Designing a minibinder against a phosphoribosylanthranilate isomerase

This site poses a problem of mixed chemistry. Two methionines, a valine and a tyrosine offer nonpolar surface among arginines, aspartates, amides and exposed backbone. A binder must cover the greasy part while compensating polar groups for the water it displaces. The target is N-(5'-phosphoribosyl)anthranilate isomerase from Candidatus Roizmanbacteria, and the binder is an 85-residue miniprotein that meets it with its third and fourth helices.

Target sequence: MKTKICGIQSVVDAQIVIQASADYIGLNFVRSSKRRVNMDTARQIIQLTHSMPSDIKTVGVFQNQTSDYVNMVADNLDLDFVQLHGDETPEFCTRIERSIIKTFSLEPRFDVEKISRYMNKYKVAHFLVDRQVQGEGEPLPVDQLRELAKRTPFFLAGGLTPNNVTSIARTVNPFGLDVAGGVEREGQIDKKKVNEFVKNLLNLPSIPSLPRRGLKRGGEHYI

Starting binder: MNEETLLKYVKKLKNEKIIKEQEEIVRKKFAEGKIEEAFTNLANAILDRIQDLEGDPDAEEDVKNLKELNREIRKEQRRRKRARQ

Every structure and every effect on binding described here is a computer prediction, not a measurement. Mutations are always in the binder, and each variant is made from and compared with the incumbent, the best design so far.

Variant 1. Asp48→Met is predicted to weaken binding greatly. On helix 3, the aspartate rests against target Asn38 and Met39 and hydrogen-bonds to the Met39 backbone. Methionine is a poor substitute for that acceptor, which may explain why the binder can no longer be placed reliably.

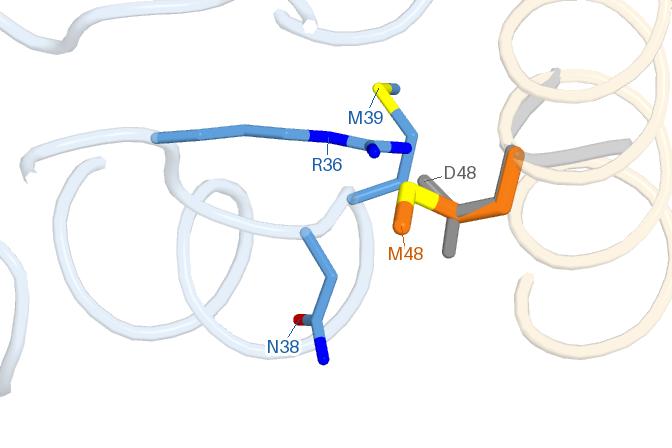
Asp48→Met overlaid near target Arg36, Asn38 and Met39, with the old side chain gray, the new one orange and target residues blue. Only one of the repeated predictions is pictured each time, with dashes for its possible hydrogen bonds; only those that persist from model to model count as bonds in the text.

Variant 2. Asp52→Tyr + Asn70→Ser ranks far lower. Binder Asp52 has a salt bridge to target Arg36 and a backbone hydrogen bond to target Arg31, whereas tyrosine only grazes Arg31. On helix 4, position 70 remains marginal and Lys67 loses contact with target Met72. The two mutations' effects cannot be separated.

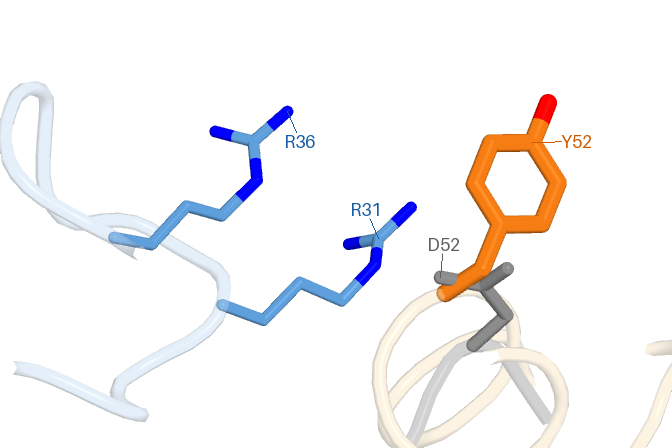
Asp52→Tyr beside target Arg31 and Arg36.

Variant 3. With Ala43→Asp + Asn44→Ser, computed binding goes down. Both helix 3 positions gain hydrogen bonds, the aspartate to target Asn76 and the serine to target Arg43, while position 44 stops touching target Met39. The new bonds may not repay the cost of stripping water from a carboxylate.

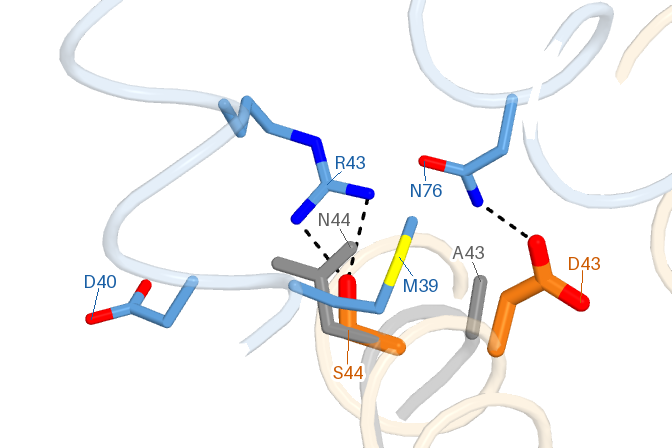
Ala43→Asp + Asn44→Ser with target Met39, Asp40, Arg43 and Asn76.

Variant 4. Arg74→Lys leaves predicted binding essentially unchanged and is not kept. The helix 4 arginine lies against target Asp75, pairing with its charge and hydrogen-bonding to its backbone. Lysine gives these up and sits near the like charge of target Arg43, while binder Glu54 gains contact with target Thr66. Even a well-connected residue can apparently be replaceable.

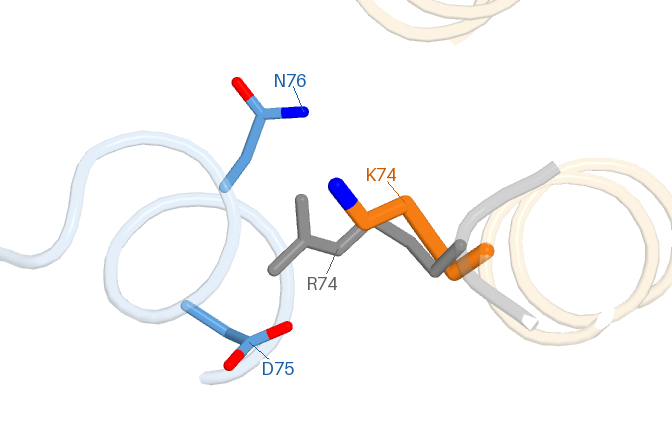
Arg74→Lys near target Asp75 and Asn76.

Variant 5. Glu54→Lys sharply reduces predicted binding. This loop glutamate only brushes target Arg31, Gln65, Thr66 and Tyr69, yet with lysine the docking becomes uncertain. Such light contacts explain little, though repulsion from target Arg31 is plausible.

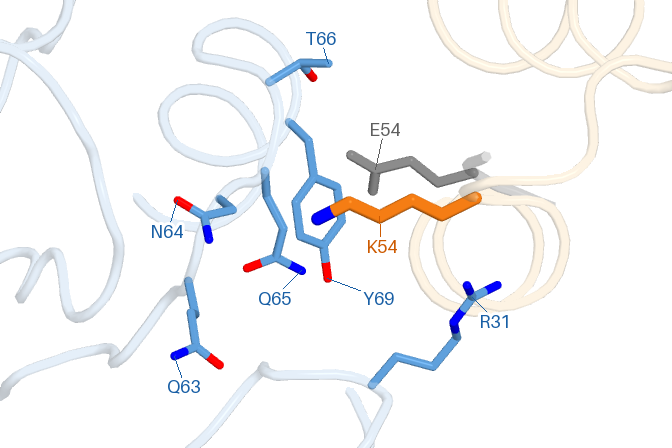
Glu54→Lys overlaid near target Arg31, Gln65, Thr66 and Tyr69.

Variant 6. Gln51→Asn + Asp52→Glu ranks far higher and replaces the starting design as incumbent. Near the end of helix 3, Asn51 retains glutamine's hydrogen bond to the target Phe29 backbone and its contact with target Tyr69. It lets go of target Arg36 but adds hydrogen bonds to target Gln65 and Tyr69, plus a backbone hydrogen bond to target Arg31. Binder Glu52 gives up aspartate's bonds to both arginines, and binder Glu54 settles against target Thr66. The shorter amide seems to fit this polar region better, although neither mutation is tested alone.

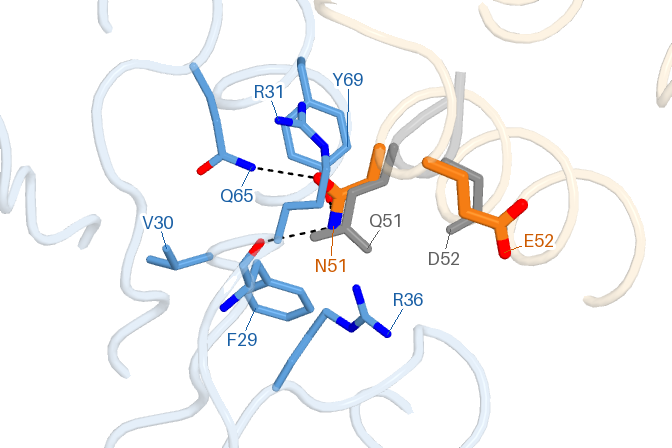
Gln51→Asn + Asp52→Glu among target Phe29, Arg31, Arg36, Gln65 and Tyr69.

Variant 7. After Asn51→Phe + Glu54→Phe, computed binding falls steeply. No dependable arrangement of the complex emerges. Phenyl rings cannot reproduce the hydrogen bonds of the Asn51 amide or the bond from Glu54 to target Thr66, and their bulk may also crowd the site.

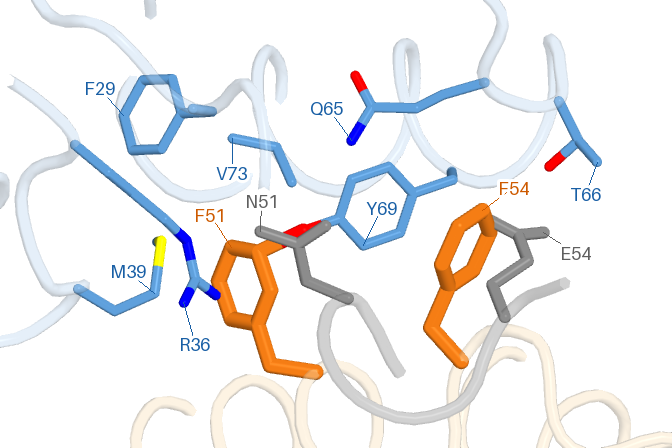
Asn51→Phe + Glu54→Phe with target Phe29, Gln65, Thr66 and Tyr69.

Variant 8. Asp48→Glu is predicted to weaken binding severely. Glutamate keeps the same contacts with target Asn38 and Met39, but the neighboring network changes. Binder Asn51 loses its hydrogen bonds to target Phe29 and Tyr69, and a backbone bond to target Arg31 passes from binder Glu54 to Glu52. One extra methylene probably nudges the helix end out of position.

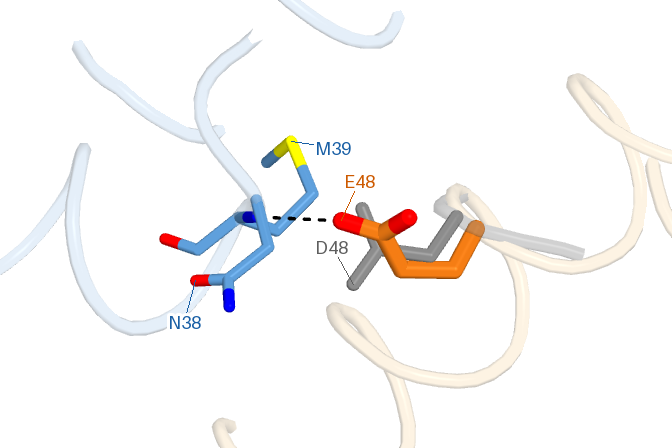
Asp48→Glu beside target Asn38 and Met39.

Variant 9. Asn41→Arg improves predicted binding and is carried forward in the new incumbent. From helix 3, asparagine scarcely reaches target Asp40, whereas arginine lies against it and forms a salt bridge. Binder Asn44 also gains packing against that aspartate. Length and complementary charge likely account for the gain, even though binder Arg74 now approaches the like charge of target Arg43.

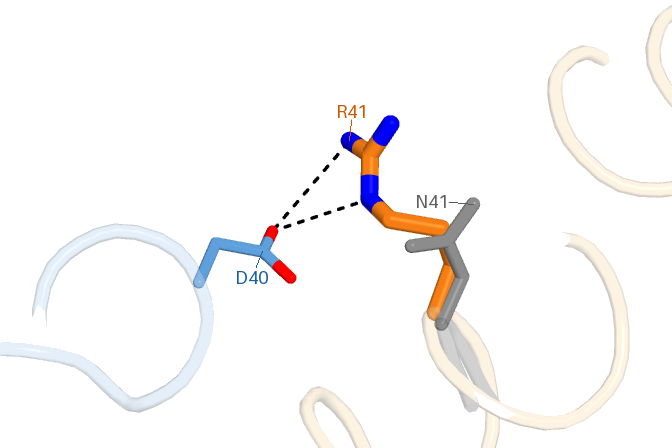
Asn41→Arg beside target Asp40.

Variant 10. Arg41→His + Asn44→Tyr ranks lower. Histidine loses the salt bridge to target Asp40, and tyrosine trades a hydrogen bond to the same residue for contact with target Arg43 and Asn76. The added packing apparently does not make up for releasing the aspartate.

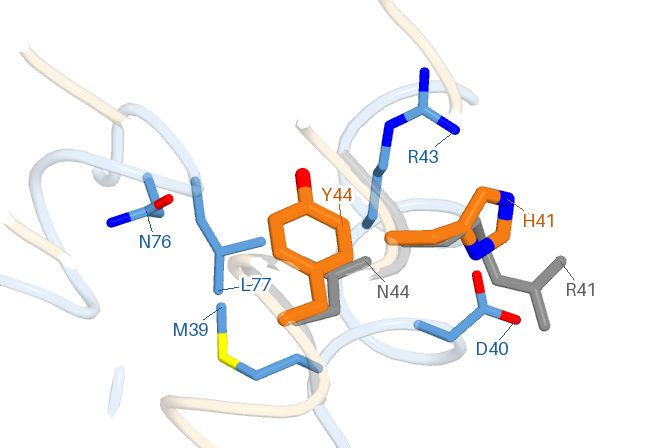
Arg41→His + Asn44→Tyr with target Met39, Asp40, Arg43 and Asn76.

Variant 11. For Glu52→Asp + Glu54→Arg, predicted binding is greatly reduced. In the incumbent, Glu52 hardly meets the target, while Glu54 bonds to target Arg31 and Thr66; the variant has no trustworthy placement. Since lysine alone at position 54 behaves similarly, the charge reversal is the likelier cause.

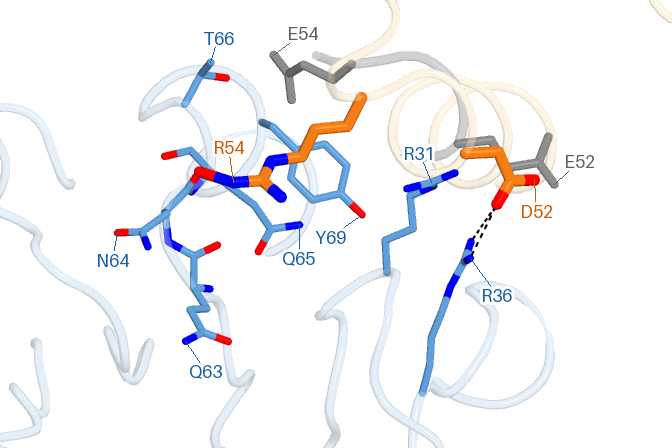
Glu52→Asp + Glu54→Arg near target Arg31, Arg36, Gln65 and Thr66.

Variant 12. Asn44→Ser ranks about level with the incumbent, which stays. Serine still touches target Met39 and hydrogen-bonds to target Asp40, and it adds a bond to target Arg43. This tolerance points to Ala43→Asp as the liability in variant 3, although the surrounding sequence has since changed.

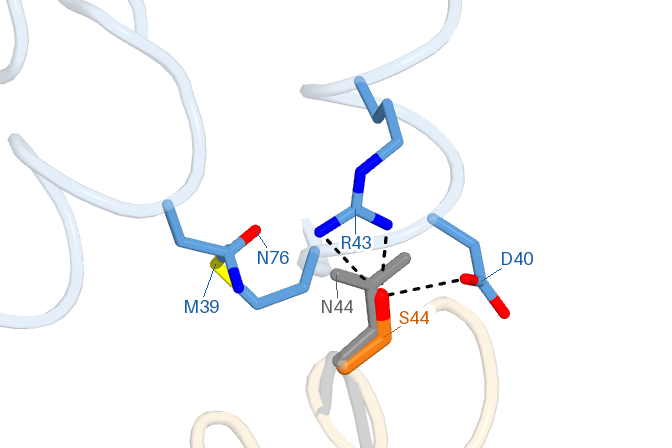
Asn44→Ser with target Met39, Asp40, Arg43 and Asn76.

Variant 13. Leu47→Phe + Lys67→Thr sends computed binding far down. Leucine on helix 3 nestles among target Met39, Met72, Val73 and Asn76, while lysine on helix 4 hydrogen-bonds to target Thr66 and lies along target Asp68 and Met72. With both replaced, the binder's position is uncertain. The ring may be too bulky, the threonine too short, or both.

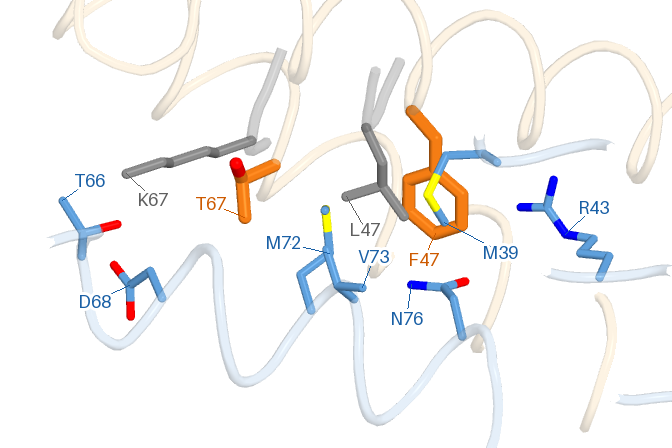
Leu47→Phe + Lys67→Thr with target Met39, Thr66, Asp68, Met72 and Val73.

Variant 14. Glu54→His + Arg74→Tyr ranks much lower. Histidine keeps the backbone bond to target Arg31 but leaves target Thr66 for Gln65, and tyrosine finds no stable partner. Binder Asn51, Asn70 and Arg78 also lose links to target Arg31, Met72 and Asp75, respectively. The losses span both helices and cannot be assigned to one mutation.

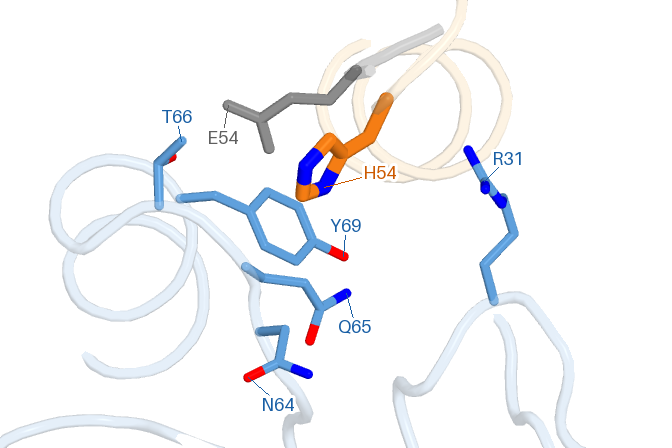
Glu54→His near target Arg31, Gln65, Thr66 and Tyr69.

Variant 15. Leu47→Arg brings a large drop in predicted binding. Arginine holds none of leucine's contacts, and the binder docks differently. As with phenylalanine, size may be a problem, and here the largely nonpolar patch would also have to bury a charge.

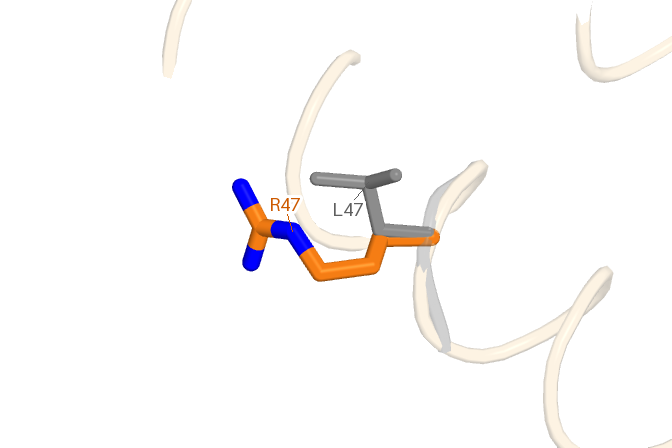
Leu47→Arg with the two binders overlaid and no target residues drawn.

Variant 16. With Thr40→Trp + Arg78→Tyr, predicted binding is about the same, and neither mutation is kept. Tryptophan on helix 3 retains contact with target Arg43 and reaches target Asn76, while binder Glu37 gains a salt bridge to that arginine. On helix 4, position 78 loses its salt bridge to target Asp75, and binder Arg74 loses its bond to that residue's backbone. The changes may cancel, or each may matter little.

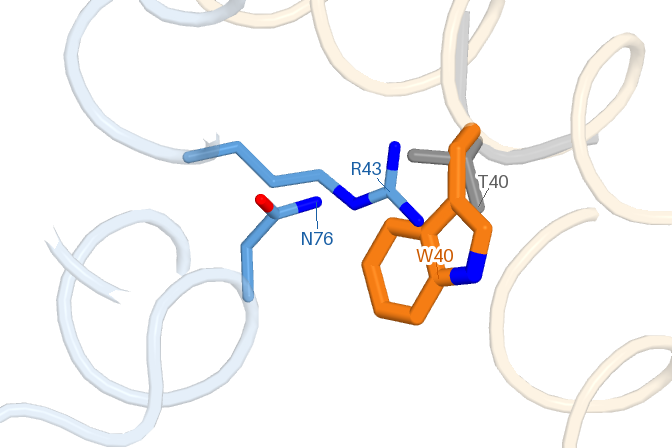
Thr40→Trp beside target Arg43 and Asn76.

The best design overall is variant 9, which carries Asn41→Arg + Gln51→Asn + Asp52→Glu. It ranks far above the start, and its interface is predicted with confidence.

Final binder: MNEETLLKYVKKLKNEKIIKEQEEIVRKKFAEGKIEEAFTRLANAILDRINELEGDPDAEEDVKNLKELNREIRKEQRRRKRARQ

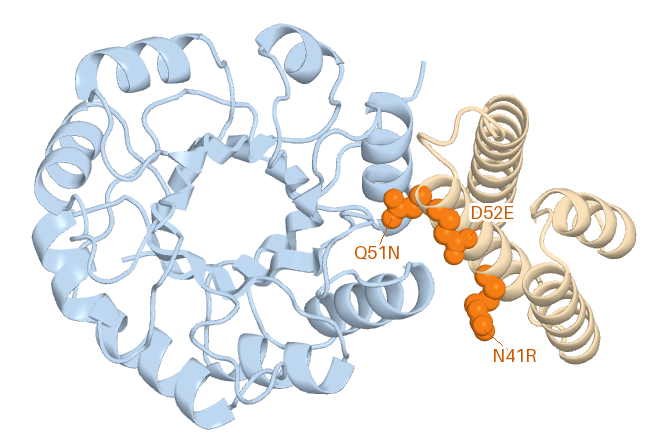
The final complex, with the target pale blue, the binder pale orange and side chains that differ from the start as orange spheres.

The predictions favor a compact nonpolar center flanked by closely fitted polar groups. Binder position 47 suits leucine, covering target Met39, Met72 and Val73. Short side chains are preferred nearby: aspartate at 48 for the target Met39 backbone, and asparagine at 51, introduced together with Glu52, for target Phe29, Gln65 and Tyr69. Glutamate is favored at 54, beside target Arg31 and Thr66, and arginine at 41, opposite target Asp40.

There is more latitude at binder positions 44 and 74, which accept serine and lysine respectively, and at 40 and 78, which tolerate aromatics as a pair. The predictions argue against bulk or charge at 47, longer side chains at 48, positive charge at 54, and replacing the polar pair at 51 and 54 with phenyl rings.